Client: The target is a DUF4298 domain-containing protein from Oligella, or possibly one domain of it: MEQQFKHIKQMEHILNQMNELMETLRTTHAQWAEVQADYDALVSYYGSAQWHADNEAYDRGELPKDLPCGVLSEDAVFNLIAEQQAVAVEFVKLGAEILSK

The starting antibody Fv is: VH: EVQLVESGGALVQPGRSLRLSCAASGFLVRRRRMHWVRQAPGKGLEWVSGITSDEGKTGYADSVKGRFTISRDNAKNSLYLQVNSLRAEDTALYYCVKMKRELKPGGKLASYFDYWGQGTLVTVSS VL: DIVMTQFPLSLPVTPGEPASISCRSSQSLLGFFDANLLDWYLQKPGQSPQLLIYLASNRFSGVPDRFSGSGSGTDFTLKISRVEAEDVGVYYCMQVYGDPTFGQGTRLEIK

Co-folded model of the target and the binder:
């Protein structure tokens, strides 16, 4: 008796998992969209005259000793740009797969 | 002005070790990808090793893996290559090389060797 | 490893004439946004190598406009529209898709 309806419970569980995932994706997508102006500012800073001047100030010991300055690394912003491009491509690929079913 | 000055090359017997040094000026080695490239006499260029700005990642050509170690000293603004268990085929002029990495128009990420030192000669002879 | 193959290995040229050097990779060097991750270097006699072209077609600062790069994916070409005496040396292509690897070099000589 319960065995013949076990599939309803399994399907309900999948439905609930998908609904939770869709909510998470909507929230994360909104956050990612909202941060693009700040991301553009970061990318504009990277390799700019100001970025170079700040690196020179670091070299001279002029930065506050407790100031986090990972953004002055050539690799940190470069790798972030590459990572965002890769993630964006993977979302396009998954979207195309879903919509082509 | 960016300058790279290599030293530590010598004539040595097979199986010996050397420490190659590269003194950098005009930029900080901790903030750039740095590489070693070698050239055997009369031969082409061969990449040997690289180190990222984040200190945690190094790379090696298969021909030197396990025998060579790249490192840097940020206080001295210097790059090093420890070359162990040297073989005749390691005979080469060893260049210290700076990599430039940048974002170009159209979202294109570029990496290229923008400055090369003059090289230090390692000769391995039995 | 990505293998880079250059042709020709030796290139005698009459001054004022064009020159063309081919480079082939064992796999595509195409990155995101159609970026071709291929550089060209020149090593003049007795000198360290110097950058000519990055991203397959972008001339580095100070490189004369008689040098041009082209190609995509696996096949790349460096052209010199009119060879001058100062262009003598060995030309190398290098991929930066992975850990760098160089072609064998093309020796350009004035005949």
């Amino acid at each position: 008796m319960e065995q013949q309806f076990k599939h309803i419970k399994q399907m309900e569980h999948i439905l609930n998992q998908m609904n939770e995932l869709m909510e998470t994706l909507r929230t994360t997508h909104a956050q990612w969209a909202e941060v693009q102006a700040d991301y553009d500012a970061l990318v504009s800073y990277y390799g700019s005259a100001q970025w170079h001047a700040d690196n020179e100030a670091y070299d001279r010991g002029e930065l506050p000793k407790d100031l986090p300055c990972g953004v002055l690394s050539e690799d940190a912003v470069f790798n972030l740009i590459a990572e965002q491009q890769a993630v964006a491509v993977e979302f396009v690929k998954l979207g195309a797969e879903i919509l082509s079913k | 002005e960016v300058q790279l000055v290599e030293s530590g090359g010598a004539l040595v017997q097979p199986g010996r070790s050397l420490r190659l040094s590269c003194a950098a000026s005009g930029f900080l080695v901790r903030r750039r990808r740095m590489h070693w490239v070698r050239q055997a006499p009369g031969k082409g260029l061969e990449w040997v090793s690289g180190i990222t700005s984040d200190e945690g990642k190094t790379g090696y050509a298969d021909s030197v893996k396990g025998r060579f170690t790249i490192s840097r000293d940020n206080a001295k603004n210097s790059l090093y290559l420890q070359v162990n268990s040297l073989r005749a085929e390691d005979t080469a002029l060893y260049y210290c090389v700076k990599m430039k990495r940048e974002l170009k128009p159209g979202g294109k990420l570029a990496s290229y060797f923008d400055y090369w030192g003059q090289g230090t000669l390692v000769t391995v002879s039995s | 490893d990505i293998v880079m193959t250059q042709f020709p290995l030796s290139l005698p040229v009459t001054p004022g004439e064009p020159a063309s050097i081919s480079c082939r990779s064992s796999q595509s060097l195409l990155g995101f946004f159609d970026a071709n991750l291929l550089d060209w270097y020149l090593q003049k006699p007795g000198q360290s190598p110097q950058l000519l072209i990055y991203l397959a077609s972008n001339r580095f600062s100070g490189v004369p406009d008689r040098f041009s790069g082209s190609g995509s994916g696996t096949d790349f070409t460096l052209k010199i529209s009119r060879v001058e005496a100062e262009d003598v040396g060995v030309y190398y292509c290098m991929q930066v898709y992975g850990d760098p690897t160089f072609g064998q070099g093309t020796r350009l000589e004035i005949k």

Consultant: Every structure and outcome here is a computed prediction, not a laboratory measurement.

Client: I number sequentially along each chain, with H: for heavy, L: for light and no prefix for the target. How does H:R101→K + H:G107→L fare?

Consultant: It is predicted to bind worse than the starting design. In CDR-H3, H:R101 forms a salt bridge with D75 and lies against E74 and F78, while the H:G107 backbone hydrogen-bonds to Q85. Lysine keeps the charge but lacks arginine's broad, flat tip, which may matter. The candidate has no reliable modelled arrangement, however, and neither mutation can be singled out.

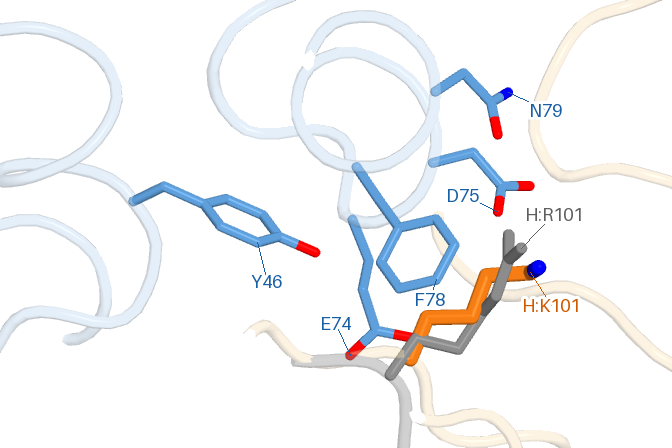
H:R101→K is shown near Y46, E74, D75, F78 and N79, with the old side chain gray, the new one orange and target residues blue. Dashes in these pictures mark polar contacts in a single prediction; the text follows the consensus of the predictions, so the two can differ.

Client: What about H:L28→I + H:R101→G?

Consultant: That pair is expected to hurt. H:L28, in CDR-H1, rests against D59, and isoleucine moves its branch closer to the backbone. Glycine removes the side chain that pairs with D75, plausibly the greater loss, though the new contacts are too uncertain to tell.

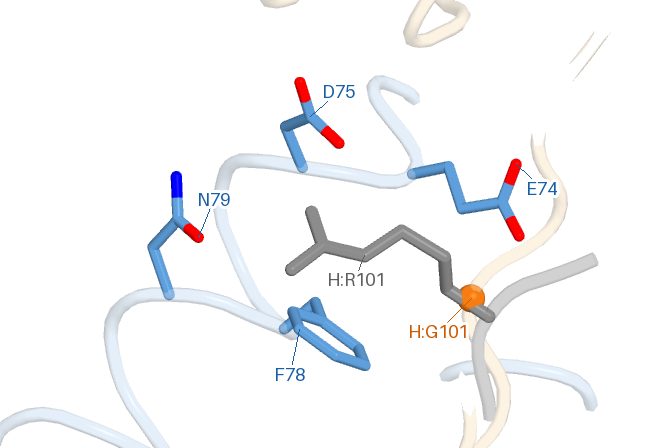
H:R101→G is shown with E74, D75, F78 and N79.

Client: And H:L109→F + L:F32→Y?

Consultant: This is computed to be strongly unfavorable. H:L109 in CDR-H3 sits on a nonpolar helical patch formed by F78, I81 and A82. Further along, L:F32 in CDR-L1 covers Q85, A86 and V89. A bulkier ring or an added hydroxyl might disturb that fit, but there is no dependable structure to show which.

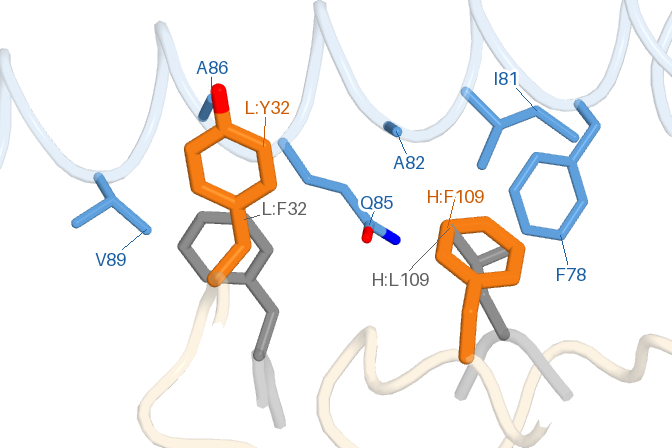
H:L109→F + L:F32→Y is shown beside F78, I81, A82, Q85, A86 and V89.

Client: What does L:F33→L do alone?

Consultant: Predicted binding is essentially unchanged, so the starting design remains the current lead. The L:F33 ring lies against Q85, whereas the smaller leucine only grazes it. That nonpolar contact apparently contributes little.

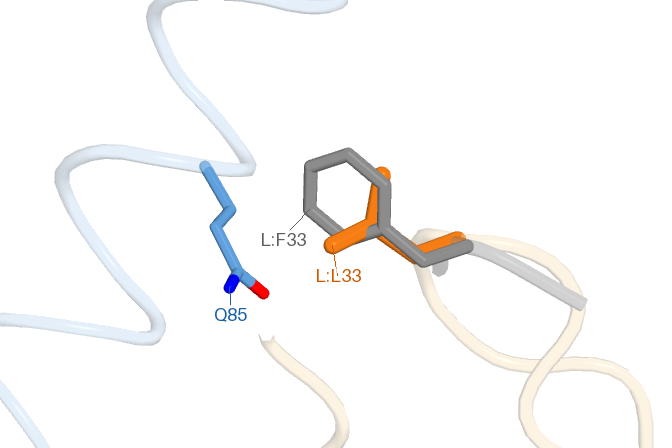
L:F33→L is shown next to Q85.

Client: How about H:R101→W + H:L109→V?

Consultant: It is predicted to bind much worse. Tryptophan cannot replace the salt bridge to D75, and valine has less reach than leucine toward F78, I81 and A82. Weakening a charged and a nonpolar contact together could explain the drop, although the candidate's placement is uncertain.

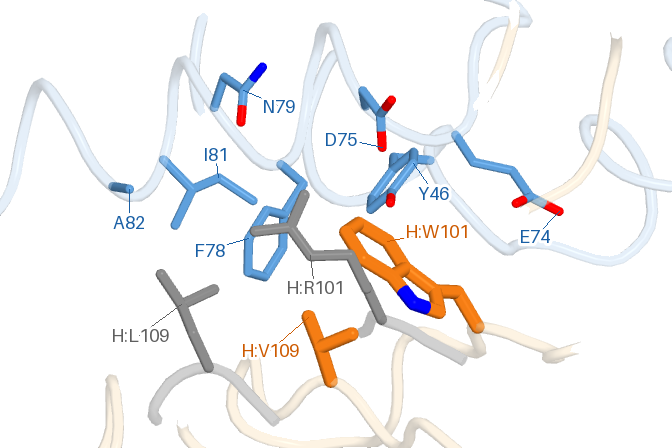
H:R101→W + H:L109→V is shown among Y46, E74, D75, F78, N79, I81 and A82.

Client: What happens with H:D54→E + L:F33→Y?

Consultant: These mutations are expected to help, and the candidate becomes the current lead. In CDR-H2, H:D54 only brushes D75, while the longer glutamate settles against S73 in a target loop. Tyrosine preserves the ring contact with Q85, and H:R101 now also presses against D75. The added reach may be useful, but either mutation could be responsible.

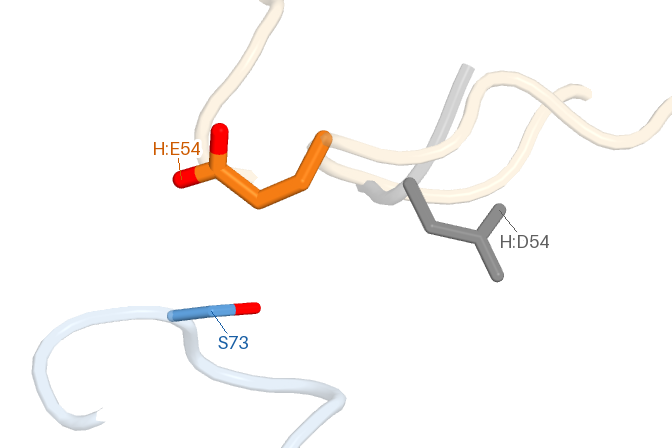
H:D54→E is shown beside S73.

Client: Building on that, H:R32→H + H:L109→I?

Consultant: The pair is computed to be highly unfavorable. H:R32 in CDR-H1 only skims N55 and E74 in the current lead, though it forms a salt bridge with E74 in the starting design. Histidine is shorter and mostly neutral. Isoleucine keeps leucine's size but branches differently, so shape may matter over F78, I81 and A82. No trustworthy arrangement emerges to settle this.

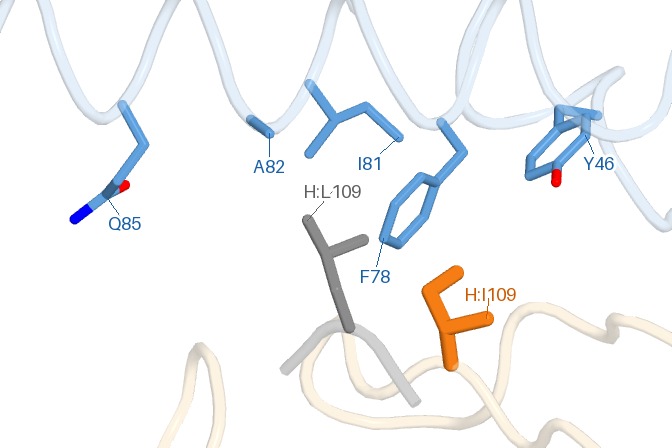
H:L109→I is shown with Y46, F78, I81, A82 and Q85.

Client: And H:L28→V + H:L109→V?

Consultant: This is expected to hurt considerably. H:L28 now lies against both Y58 and D59, so two contacting leucines are shortened, and the complex is no longer modelled with confidence. Each H:L109 replacement so far accompanies a large predicted loss despite differing partners, which suggests that leucine fits particularly well there.

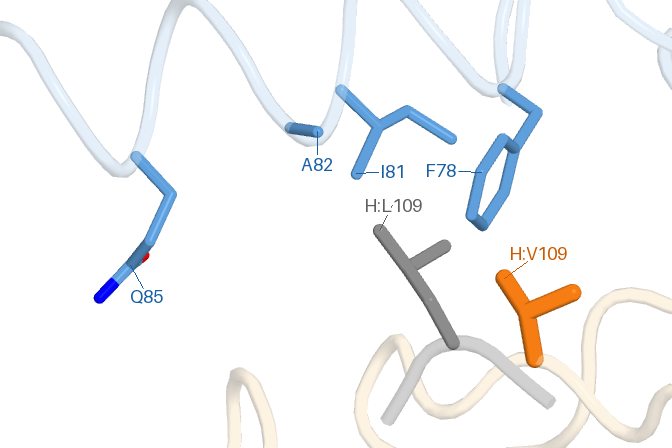
H:L109→V is shown near F78, I81, A82 and Q85.

Client: What do you make of H:S53→D + H:R101→G?

Consultant: It is predicted to bind worse than the current lead. Glycine retains the backbone hydrogen bond from H:R101 to E74, but loses the D75 salt bridge, a hydrogen bond to N79 and the close fit against E74, D75 and F78.

In CDR-H2, H:S53 hydrogen-bonds to S73 and D75. Aspartate still bonds to S73 and engages the backbone of E74 and D75, but puts negative charge near D75. H:E54 also loses its fit against S73. Losing the arginine seems the likelier main cost.

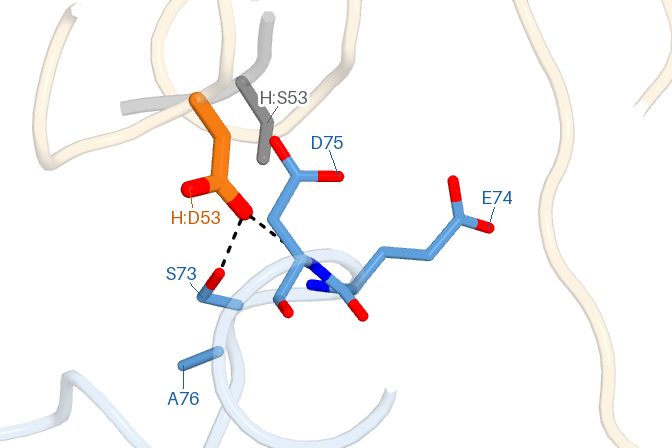
H:S53→D is shown with S73, E74, D75 and A76.

Client: What if the pairing is H:R31→L + H:S53→D?

Consultant: That is computed to be about neutral, so the current lead stays. In CDR-H1, H:R31 contacts Y58 and L72 and hydrogen-bonds to the L72 backbone. Leucine gives up that bond but keeps both contacts, adding one with S73 and a backbone-to-backbone bond with E74. H:R32 also forms a salt bridge with E74.

Against this, the aspartate again sits near D75's like charge, H:E54 slips from S73, and H:R101 no longer presses against E74. Gains and losses may cancel. Tolerance of aspartate here also points toward H:R101→G as the previous candidate's problem.

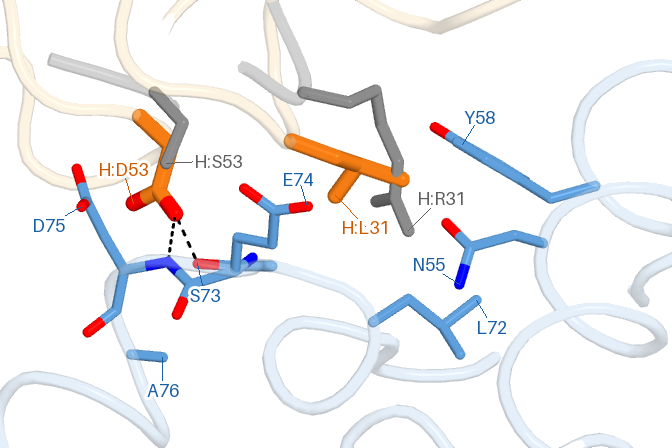
H:R31→L + H:S53→D is shown among N55, Y58, L72, S73, E74, D75 and A76.

Client: How does H:S53→R + H:M99→Y compare?

Consultant: It is predicted to bind far worse. The small H:S53 fits closely against S73 and D75, while H:M99 in CDR-H3 hardly meets E74. Arginine complements the target's charge, but it or the tyrosine may be too bulky here. Without a reliable structure, crowding remains an inference.

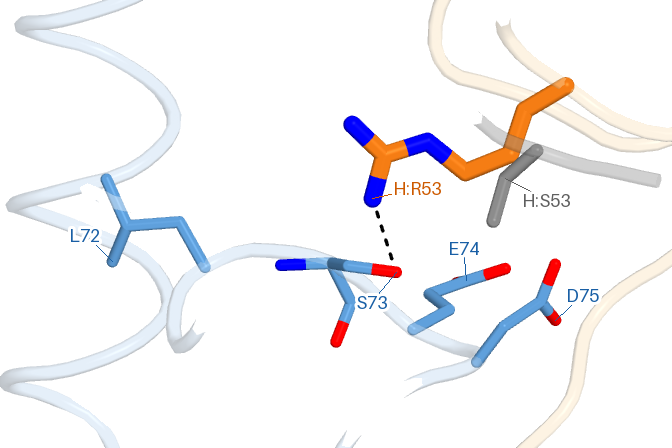
H:S53→R is shown near L72, S73, E74 and D75.

Client: And L:G31→Y by itself?

Consultant: This mutation is computed to be favorable and joins the current lead. The CDR-L1 glycine has no consistent target contact, and tyrosine touches A82 only lightly. Nearby L:Y33, however, gains a hydrogen bond to Q85. The benefit may be indirect, with the less flexible residue positioning the loop for that bond.

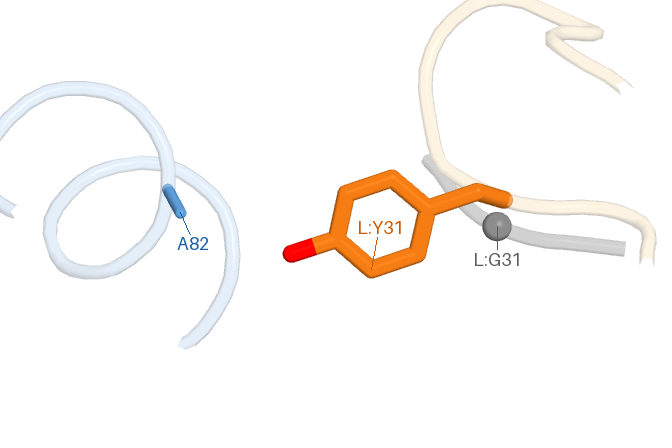
L:G31→Y is shown beside A82.

Client: Where does H:R33→N + H:L109→W land?

Consultant: It is expected to hurt badly. H:R33 in CDR-H1 forms a salt bridge with D75, which the short, neutral asparagine cannot make. Tryptophan may also be too large for leucine's place on F78, I81 and A82. The modelled complex is too uncertain to separate these explanations.

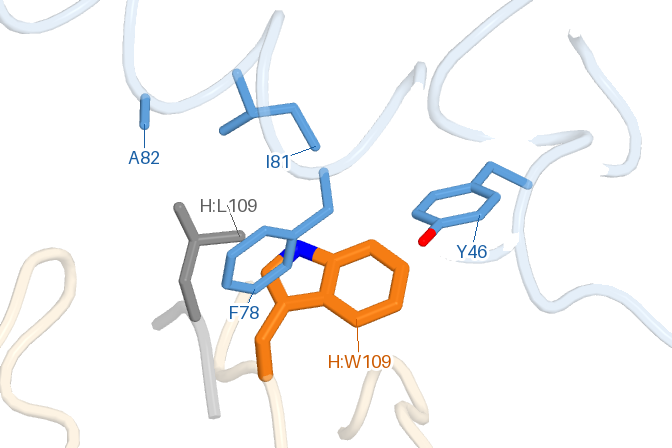
H:L109→W is shown with Y46, F78, I81 and A82.

Client: What about H:R30→W + L:N58→E?

Consultant: The candidate is predicted to bind better and takes over as the current lead. H:R30 in CDR-H1 only grazes Y58 by this stage, as does tryptophan. Neither L:N58 in CDR-L2 nor its replacement contacts the target steadily, so direct contacts do not explain the gain.

Elsewhere, H:R31 gains a salt bridge with D59 while losing its fit against L72, and H:E54 gains a hydrogen bond to S73. Those shifts may account for it, but cannot be assigned to either mutation.

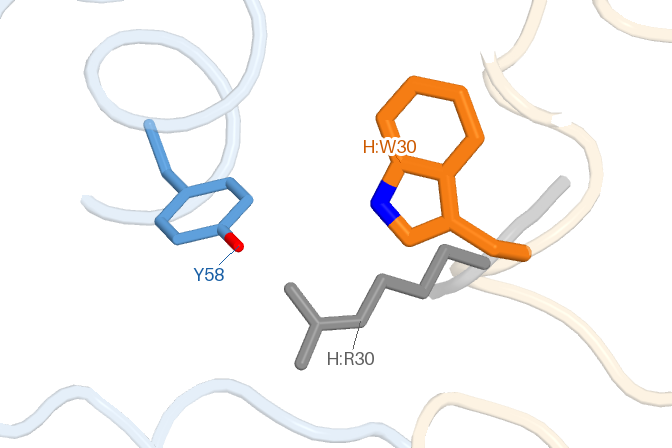
H:R30→W is shown next to Y58.

Client: And H:K104→G + H:G107→L?

Consultant: Together they are expected to help, and both enter the current lead. Neither CDR-H3 position has a consistent target contact beforehand. Afterward, H:G104 still has none and H:L107 just brushes V43. Yet H:L103 now rests on I81 and L:F32 on A82, so a reshaped loop may seat its neighbors better. H:G107→L also appears in the unfavorable first candidate, so that loss may reflect H:R101→K or the Q85 backbone bond that glycine makes in the starting design.

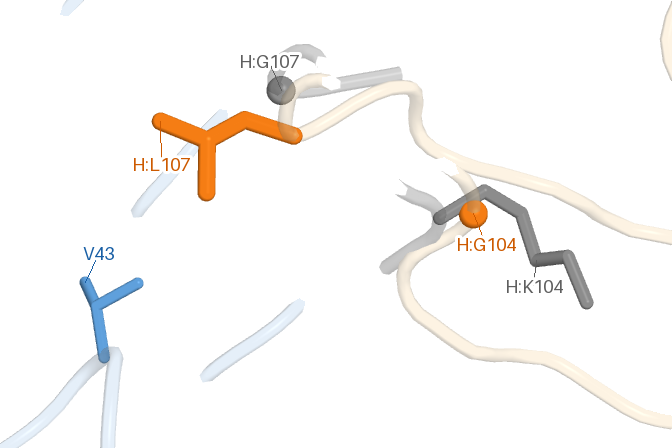
H:K104→G + H:G107→L is shown with V43.

Client: Which design comes out best overall?

Consultant: This last one, carrying H:R30→W + H:D54→E + H:K104→G + H:G107→L + L:G31→Y + L:F33→Y + L:N58→E. It is predicted to bind far better than the start, with moderate confidence in the modelled interface. Its sequence is: VH: EVQLVESGGALVQPGRSLRLSCAASGFLVWRRRMHWVRQAPGKGLEWVSGITSEEGKTGYADSVKGRFTISRDNAKNSLYLQVNSLRAEDTALYYCVKMKRELGPGLKLASYFDYWGQGTLVTVSS VL: DIVMTQFPLSLPVTPGEPASISCRSSQSLLYFYDANLLDWYLQKPGQSPQLLIYLASERFSGVPDRFSGSGSGTDFTLKISRVEAEDVGVYYCMQVYGDPTFGQGTRLEIK

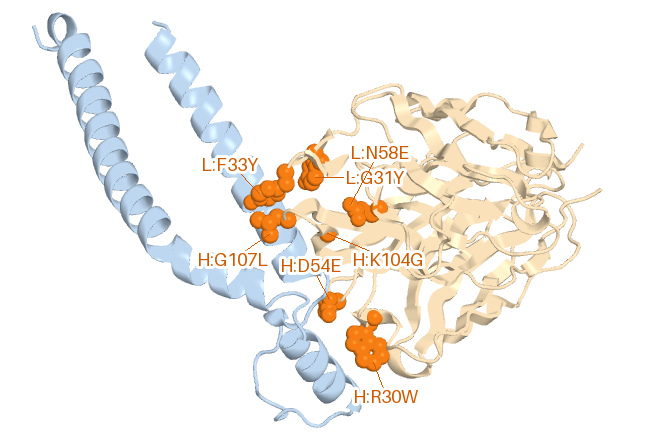
The whole final complex is shown with the target pale blue, the binder pale orange and side chains that differ from the start as orange spheres.

Client: So what does this target want from a binder?

Consultant: The predictions favor positive charge around E74 and D75: H:R33 and H:R101 pair with D75, while H:R32 and H:K100 pair with E74. Beside them, small polar H:S53 bonds to D75, and H:E54 reaches S73. H:R31 links N55, Y58 and D59, though leucine is tolerated there alongside H:S53→D.

The helix from F78 to A86 suits nonpolar side chains: leucine at H:109 and H:103, and phenylalanine at L:32, with L:Y33 hydrogen-bonding to Q85. Gains come from positions around this core.

The predictions argue against replacing H:R101 or H:L109, even conservatively, and more tentatively against bulk at H:53 or losing the charge at H:33. All of those changes come paired with others, so individual blame remains an inference.